# Lab notebook: a nanobody against a DUF4286 domain-containing protein

The target is a DUF4286 domain-containing protein from Endozoicomonas.

Target sequence: MIYEVNCMIPASRRDEFLGWLELHVKQLLRIDGFEDATISCLNEDERLPDEHAGFCVQYFLKDSSSFDHYLQEHASTMRQDGLNRFGSDLKIYRRLLSSPVFSSQ

Starting nanobody, numbered sequentially from its first residue: QVQLVESGGGLVQPRGSLRLSCAASGFFEDVLGYSWYRQAPGKEREMVSTITVEGDITNYSDSVKGRFTISRDNAKNTVYLHMNSLKPEDTAVYYCNAFVLDEDPWGQGTQVTVSS

Folding the sequences together gives this model.
Amino acid sequence: MIYEVNCMIPASRRDEFLGWLELHVKQLLRIDGFEDATISCLNEDERLPDEHAGFCVQYFLKDSSSFDHYLQEHASTMRQDGLNRFGSDLKIYRRLLSSPVFSSQ
Amino acid sequence: QVQLVESGGGLVQPRGSLRLSCAASGFFEDVLGYSWYRQAPGKEREMVSTITVEGDITNYSDSVKGRFTISRDNAKNTVYLHMNSLKPEDTAVYYCNAFVLDEDPWGQGTQVTVSS
């Protein structure tokens, strides 16, 4: 299962945000069932405003019950951290993706 | 999009009780859960309690466990926070929030003041 989090921040805060985001992702990777994560830059996205930077985080979870555990035990606290630091400057949208239906490896 | 409106705040004496309400309206198909947060003057916003939409699984911060109870009334699309044994340190603006796959909606907040 993939938990995808797309973050958008004013360009003036890009480096501050990316530095925080890397540490934040490492914290989520300590949660049971979070196996790996990637951070990619958003190059083209309909929801990305002018003068903003975008980052796509993909968390690779063991299963859907790992996401349910995250939702129950951790999600509100982890979201609180980003909200307290960046406030209304941070815009987020999310996707939940199942296991791949095709992989070349 | 979900819209949230809090109510039920007020002035209360120590060891008193209050019930906060969060009325939800709009499109609910993306909502995974609801949360109560609070923010005291000069402090950061902190999680108080959460409830999942699927299974009504609850969680509480250590500072409120045993005193506060979160619940939902599905028929009214309302989330409640039952606050008992209130202390002066519970004085804060209380915010309702929804965890959605789109942008997370917040209410405007409701003030709770516990007098000494």
């Amino acid at each position: 299962m993939i938990y995808e989090v797309n973050c958008m921040i004013p360009a003036s805060r890009r480096d501050e945000f990316l530095g925080w985001l890397e540490l934040h992702v490492k914290q989520l990777l300590r949660i049971d069932g979070f196996e790996d994560a990637t951070i990619s830059c958003l190059n083209e996205d309909e929801r990305l405003p002018d003068e903003h930077a975008g980052f796509c985080v993909q968390y690779f979870l063991k299963d859907s019950s790992s996401f349910d555990h995250y939702l129950q035990e951790h999600a509100s606290t982890m979201r609180q951290d980003g909200l307290n630091r960046f406030g209304s400057d941070l815009k987020i949208y999310r996707r939940l993706l199942s296991s791949p239906v095709f992989s070349s490896q | 999009q979900v819209q949230l409106v809090e109510s039920g705040g007020g002035l209360v004496q120590p060891r008193g009780s209050l019930r906060l309400s969060c009325a939800a309206s709009g499109f609910f198909e993306d909502v995974l859960g609801y949360s109560w947060y609070r923010q005291a003057p000069g402090k950061e916003r902190e999680m108080v309690s959460t409830i999942t939409v699927e299974g009504d699984i609850t969680n509480y911060s250590d500072s409120v466990k045993g005193r506060f109870t979160i619940s939902r009334d599905n028929a009214k699309n309302t989330v409640y926070l039952h606050m008992n044994s209130l202390k002066p340190e519970d004085t804060a603006v209380y915010y309702c929030n929804a965890f959605v796959l789109d942008e997370d909606p917040w209410g405007q907040g409701t003030q709770v003041t516990v007098s000494s």

Every structure, contact and binding outcome below came from computer prediction; none was measured in a laboratory.

## CDR3 along the target's Arg94 strand

Step 1 took the starting design as the baseline and tested D104G. The binder's Asp104, in CDR3, formed salt bridges with the target's Arg79 and Arg94. The D104G variant was predicted to bind the target far less tightly than the baseline, which was kept. The model found no reliable placement for Gly104, so its contacts could not be read. Glycine has no charge to offer two arginines, which probably accounts for much of the loss.

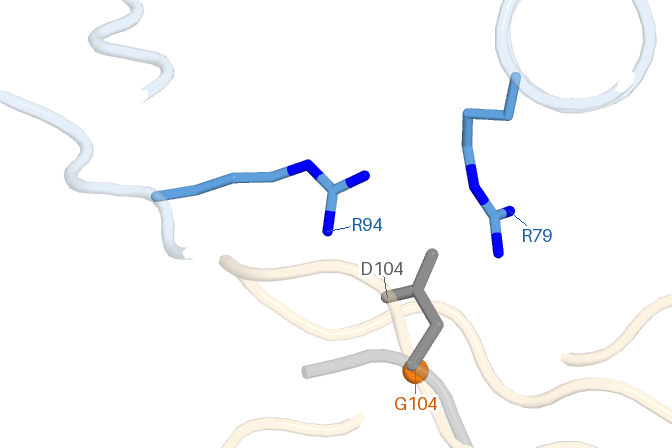
D104G laid onto the earlier pose, with the old side chain in gray, the new residue in orange and the target's Arg79 and Arg94 in blue. Each close-up shows one of several predicted models, with close polar atoms joined by dashes; some don't hold up in repeat predictions, and the text doesn't count them.

Step 2 combined three mutations: G55S in CDR2, and F99N and V100A in CDR3. Gly55 had no steady contact with the target. Phe99 packed against the target's Leu71, Ala75, Arg79 and Arg94, while the backbone of Val100 hydrogen-bonded to Arg94. With all three assessed together, the binder was predicted to fall far short of the baseline, which stayed in place. None of the new residues had a trustworthy position. Asparagine is smaller and more polar than phenylalanine and may have suited the greasy part of that surface poorly, but the three changes could not be separated.

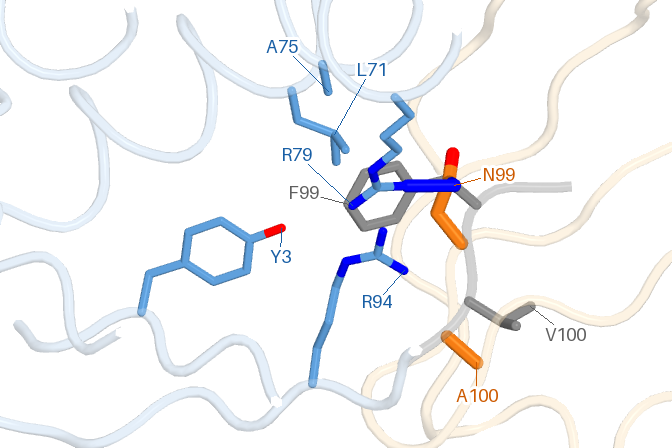
F99N and V100A beside the target's Tyr3, Leu71, Ala75, Arg79 and Arg94.

Step 3 was D102P. The binder's Asp102, also in CDR3, held a salt bridge with the target's Arg47. For D102P, the predicted binding verdict was strongly unfavorable, and the baseline did not change. Pro102 could not be placed with confidence. Proline carries no charge, so the likely cost was the lost pairing with Arg47.

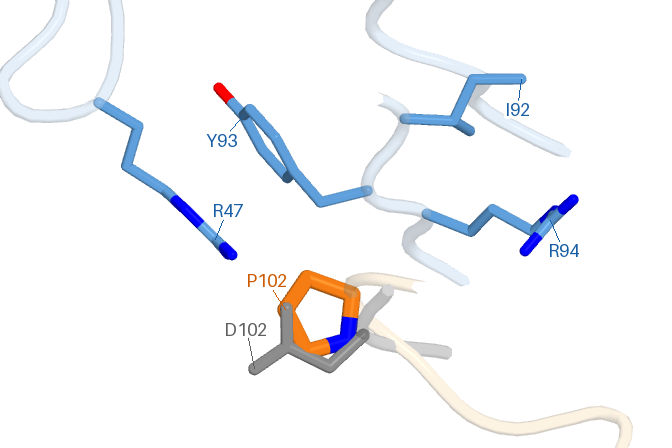
D102P laid onto the earlier pose, near the target's Arg47, Ile92, Tyr93 and Arg94.

Step 4 joined F99N, D102Y and E103D, all in CDR3. Phe99 had its packing against Leu71, Ala75, Arg79 and Arg94, Asp102 had its salt bridge with Arg47, and Glu103 made only light contact with the target's Lys91 and Ile92. The triple variant was predicted to bind far less tightly than the baseline, so none of its mutations was carried forward. The new contacts were too uncertain to interpret. Losing a large greasy side chain at 99 and a negative charge at 102 could each have contributed; the step could not say how much.

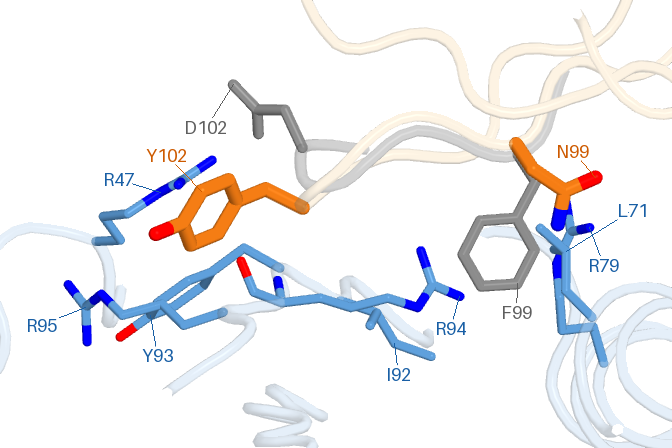
F99N and D102Y laid onto the earlier pose, with target residues including Arg47, Leu71, Arg79 and Arg94.

Step 5 was L101R. The binder's Leu101 shared a backbone-to-backbone hydrogen bond with the target's Arg94 and packed its side chain on Leu96. Assessed with L101R, the binder was predicted to underperform the baseline, by a plain rather than a large margin. The baseline was kept. No dependable pose emerged for Arg101. A long, positively charged side chain was probably a poor substitute for a greasy one beside Leu96.

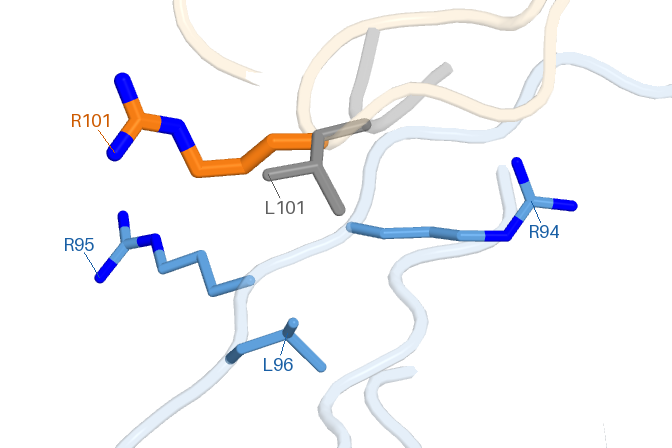
L101R near the target's Arg94, Arg95 and Leu96.

Step 6 was E103L, at the CDR3 residue that only grazed the target's Lys91 and Ile92. The predicted binding verdict on E103L was strongly unfavorable, and Glu103 remained in the baseline. The model was unsure where Leu103 sat. The slight contacts of Glu103 did not explain so large a drop.

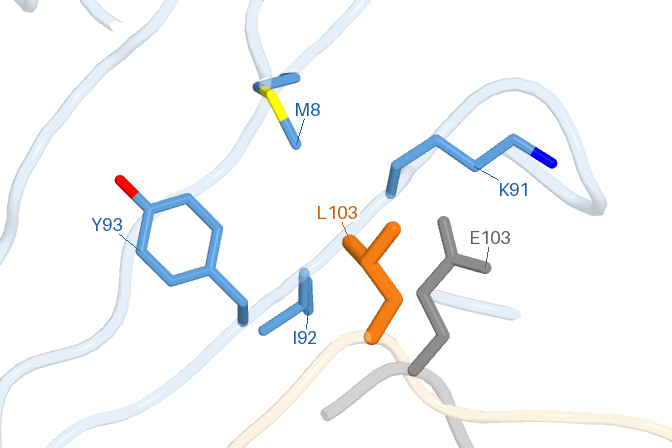
E103L near the target's Met8, Lys91, Ile92 and Tyr93.

Step 7 brought together I57N in CDR2 with N97I and E103Y in CDR3. Ile57 packed on the target's Gln72, the side chain of Asn97 hydrogen-bonded to Arg79, and Glu103 lightly touched Lys91 and Ile92. This variant was predicted to bind far less tightly than the baseline, which again stood. None of the three new residues settled into a reliable position. Isoleucine's side chain cannot form the hydrogen bond that Asn97 made, a possible part of the loss, though the mutations were not tested apart.

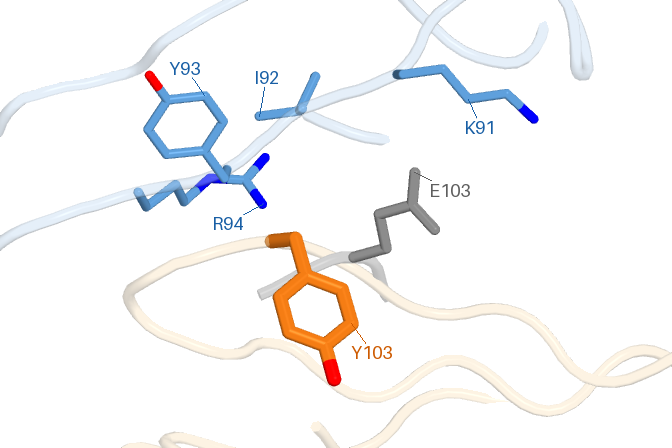
E103Y near the target's Lys91, Ile92, Tyr93 and Arg94.

## The CDR2 turn and the CDR3 contacts

Step 8 was E54D, in CDR2. Glu54 had no steady contact with the target. Assessed with E54D, the binder was predicted to outperform the baseline, by a plain margin, and Asp54 was carried forward. Asp54 made no steady contact either. The mutation kept the negative charge on a shorter side chain, but the contacts gave no explanation for the gain.

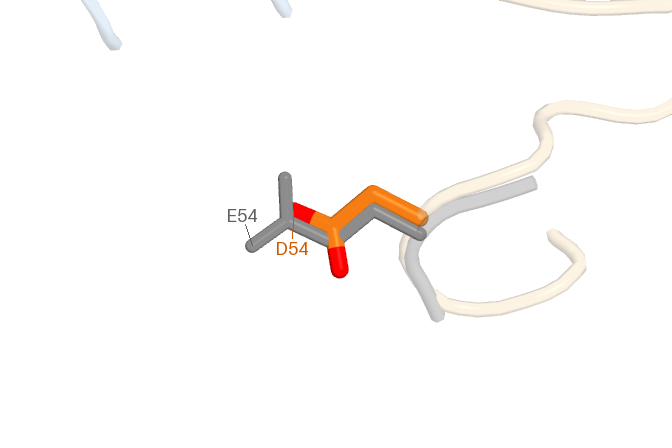
E54D, with no target residue close enough to be drawn.

Step 9 was D102N, again at the binder residue whose salt bridge reached the target's Arg47. For D102N, the predicted binding verdict was strongly unfavorable, so Asp102 stayed. Asn102 had no confident placement. Asparagine is close to aspartate in size but neutral, which suggests that the charge itself mattered here.

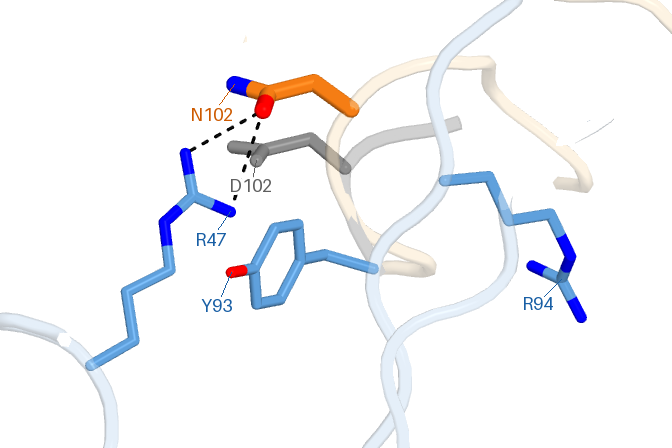
D102N near the target's Arg47, Tyr93 and Arg94.

Step 10 was F99E. The binder's Phe99 still packed against the target's Leu71, Ala75, Arg79 and Arg94. The F99E variant was predicted to bind far less tightly than the baseline, and Phe99 was retained. Where Glu99 would sit remained unclear. Two arginines nearby might seem to welcome a negative charge, but a charged side chain is a poor match for Leu71 and Ala75, and that may have weighed more.

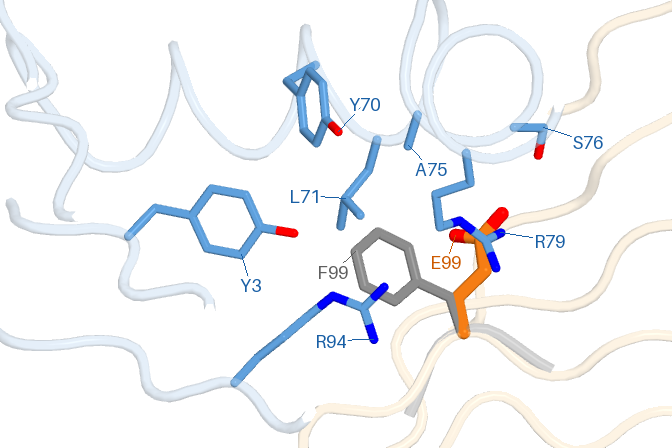
F99E laid onto the earlier pose, with target residues including Leu71, Ala75, Arg79 and Arg94.

Step 11 was T50P, in CDR2. Thr50 made only light contact with the target's Gln72 and Ser76. Assessed with T50P, the binder was predicted to fall far below the baseline, which was left unchanged. Pro50 could not be positioned reliably. The lost contacts were too slight to explain the result; proline's restricted backbone may have disturbed the loop.

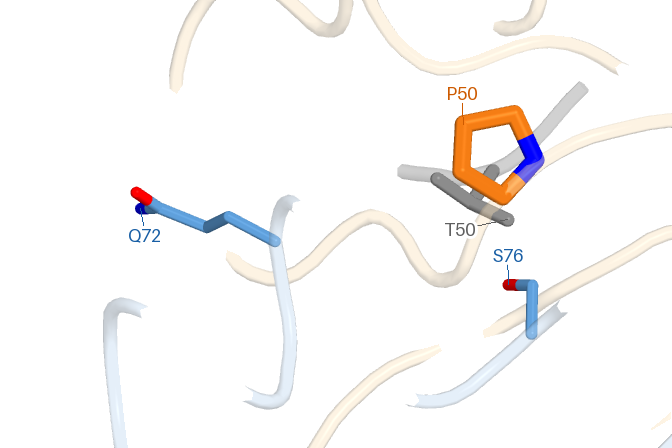
T50P near the target's Gln72 and Ser76.

## CDR3 between Ile92 and Arg47

Step 12 was E103G. In the current baseline, Glu103 only brushed the target's Ile92. For E103G, the predicted binding verdict was strongly favorable, and Gly103 entered the baseline. Gly103 formed a backbone-to-backbone hydrogen bond with Ile92. Nearby, Asp102 gained packing on the target's Tyr93, while Asp104 lost its salt bridge with Arg94. Removing the side chain probably let the loop's backbone come closer to the strand.

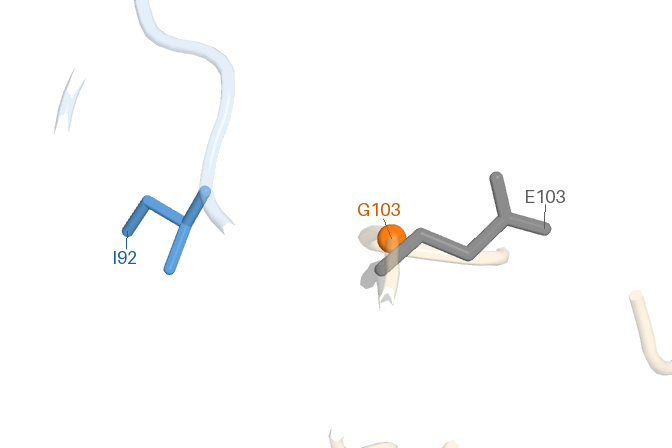
E103G beside the target's Ile92.

Step 13 combined I57L in CDR2 with V100D and D102E in CDR3. Ile57 packed on the target's Gln72, the backbone of Val100 hydrogen-bonded to Arg94, and Asp102 paired with Arg47 while packing on Tyr93. The triple variant was predicted to bind more tightly than the baseline, by a plain margin, and all three mutations were carried forward. Leu57 kept its packing, Asp100 its backbone hydrogen bond and Glu102 the salt bridge, though not the contact with Tyr93.

Elsewhere the changes were mixed. The backbones of Thr58 and Ala98 gained hydrogen bonds to Gln72 and Arg79, and Asn59 exchanged a hydrogen bond to the side chain of Glu73 for one to its backbone. Ser35 lost its hydrogen bond to Ser76, and Arg45 its packing on Leu83. Glutamate preserved the negative charge facing Arg47, which probably explains the surviving salt bridge, but the gain could not be assigned to any one mutation.

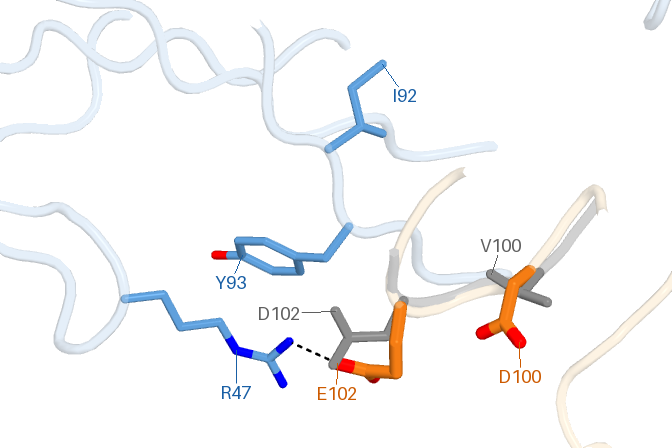
D102E and V100D near the target's Arg47, Ile92 and Tyr93.

## CDR2 and CDR3 around the target's helices

Step 14 was T58W, in CDR2. The backbone of Thr58 hydrogen-bonded to the target's Gln72. Assessed with T58W, the binder was predicted to perform far worse than the baseline, so Thr58 was kept. Trp58 had no well-defined pose. Tryptophan is much larger than threonine, and there may have been no room for it beside the helix.

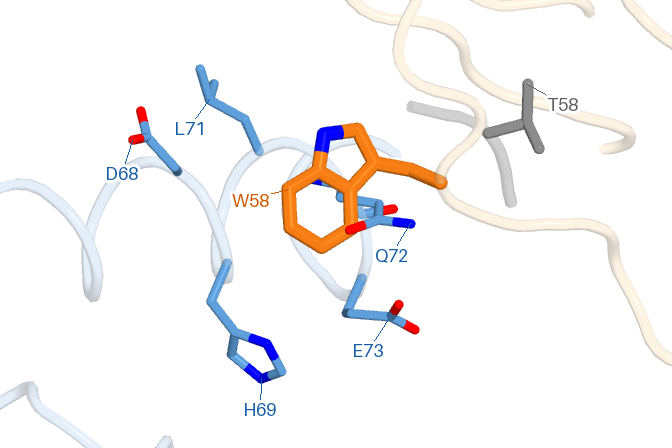
T58W laid onto the earlier pose, with target residues including Leu71, Gln72 and Glu73.

Step 15 joined D56N in CDR2 with F99N and E102Y in CDR3. Asp56 had no steady contact. Phe99 now packed on the target's Tyr3 and Phe67 as well as Leu71, Ala75, Arg79 and Arg94, and Glu102 held the salt bridge with Arg47. For this trio, the predicted binding verdict was strongly unfavorable, and the baseline survived intact. The contacts of the new residues could not be trusted. The variant gave up both a greasy anchor and a negative charge, either of which might have been costly.

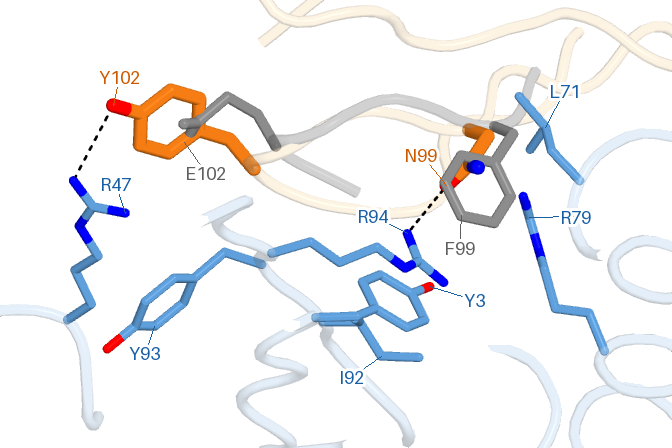
F99N and E102Y, with target residues including Tyr3, Arg47, Leu71 and Arg94.

Step 16 was A98V. The backbone of Ala98, in CDR3, hydrogen-bonded to the target's Arg79. The A98V variant was predicted to bind far less tightly than the baseline, and Ala98 stayed. Val98 kept only a glancing contact with Arg79. Phe99 lost its packing on Tyr3 and Phe67, and Gly103 its backbone-to-backbone hydrogen bond with Ile92. Valine's extra bulk may have shifted the loop.

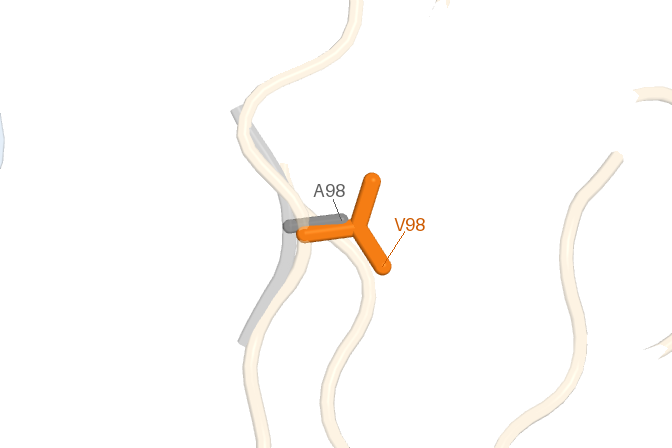
A98V, with no target residue close enough to be drawn.

Step 17 was G103D. The backbone of Gly103 hydrogen-bonded to the target's Ile92, backbone to backbone, and also to Arg94. Assessed with G103D, the binder was predicted to underperform the baseline, plainly but not drastically, and Gly103 was kept. Asp103 had only weak contact with Ile92 and Arg94. Arg45 regained packing on Leu83, and the backbone of Glu102 gained a hydrogen bond to Arg47. The added side chain probably hindered the close backbone approach that glycine allowed.

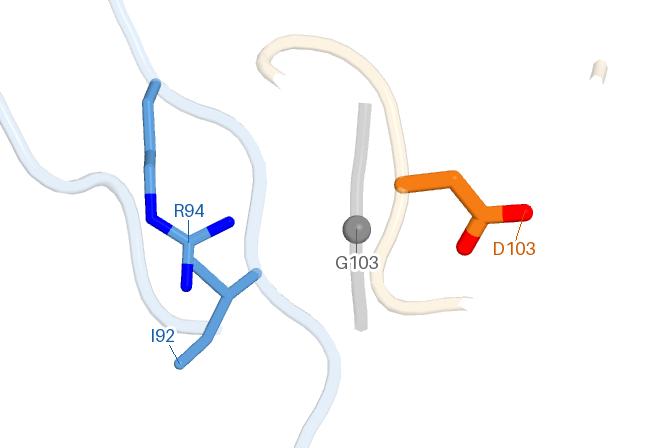
G103D near the target's Ile92 and Arg94.

Step 18 was F99L. Phe99 packed on the target's Tyr3, Phe67, Leu71, Ala75, Arg79 and Arg94. For F99L, the predicted binding verdict was neutral, about level with the baseline, and Phe99 was kept. Leu99 packed only on Arg79 and Arg94, while Leu32 gained packing on Leu96 and Asn59 on Glu73. Leucine is greasy but not aromatic, so a hydrophobic side chain seemed to matter more here than a ring.

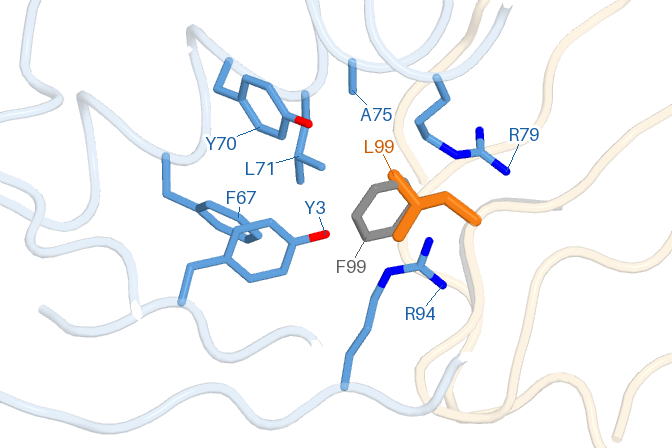
F99L, with target residues including Phe67, Leu71, Arg79 and Arg94.

Step 19 combined T50K in CDR2 with A98V and D100N in CDR3. Thr50 lightly touched the target's Leu71, Gln72 and Ser76. The backbone of Ala98 hydrogen-bonded to Arg79, and that of Asp100 to Arg94. The triple variant was predicted to bind far less tightly than the baseline, and none of its mutations was adopted. No new residue had a dependable pose. A98V alone had already brought a large predicted loss and may account for much of this one; the shares of T50K and D100N stayed unknown.

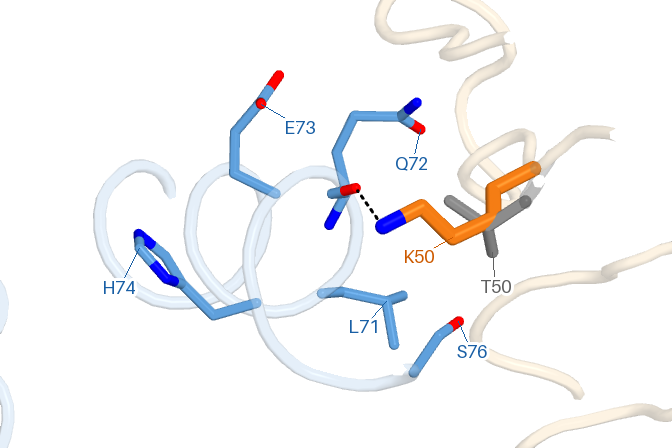
T50K, with target residues including Leu71, Gln72, Glu73 and Ser76.

## The best design

The best design was the one from step 13, carrying E54D, I57L, V100D, D102E and E103G. It was predicted to bind far more tightly than the starting nanobody.

Best nanobody sequence: QVQLVESGGGLVQPRGSLRLSCAASGFFEDVLGYSWYRQAPGKEREMVSTITVDGDLTNYSDSVKGRFTISRDNAKNTVYLHMNSLKPEDTAVYYCNAFDLEGDPWGQGTQVTVSS

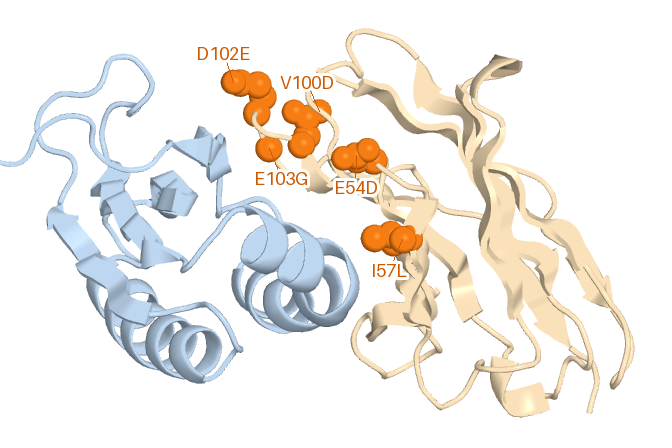
The whole final complex, with the target in pale blue, the binder in pale orange and the side chains that differ from the start as orange spheres.

## What this target wants from a binder

The predictions favored a CDR3 that ran along the target's Ile92–Arg94 strand and met its arginines with negative charge. At binder position 102, an acidic residue facing Arg47 appeared important: neutral asparagine and proline each brought a large predicted loss alone, whereas glutamate kept the salt bridge within a combination that improved. Asp104, facing Arg79 and Arg94, also looked worth keeping, although only glycine was tried in its place.

Position 99 favored a greasy side chain. Phenylalanine and leucine came out about level, while glutamate was much worse; asparagine appeared only in combinations that lost heavily. Position 101 probably also suits a greasy residue, since arginine was predicted to be worse, but that rests on one substitution.

Position 103 favored glycine, whose backbone could bond to Ile92. Leucine was much worse than the original glutamate, and aspartate was plainly worse than glycine. Tyrosine was tried only in a losing combination. Position 98 favored small alanine, since even valine was costly.

In CDR2, proline at 50 and tryptophan at 58 were best avoided. Leucine at 57 kept the packing on Gln72, but its own effect was never isolated, nor was that of aspartate at 100. Aspartate at 54 was favored for reasons the contacts do not show. Asn97, which hydrogen-bonds to Arg79, is a sensible residue to keep, though its replacement was tested only alongside other changes.

Framework residues Tyr37, Met47 and Trp106 also contributed predicted contacts with the target's helices, but none was varied, so their importance remains open. For a next design, the predictions favor keeping the acidic residues opposite the arginines, the greasy residue at 99 and the slim backbone at 98 and 103, and avoiding bulk or neutral replacements where those features do the work.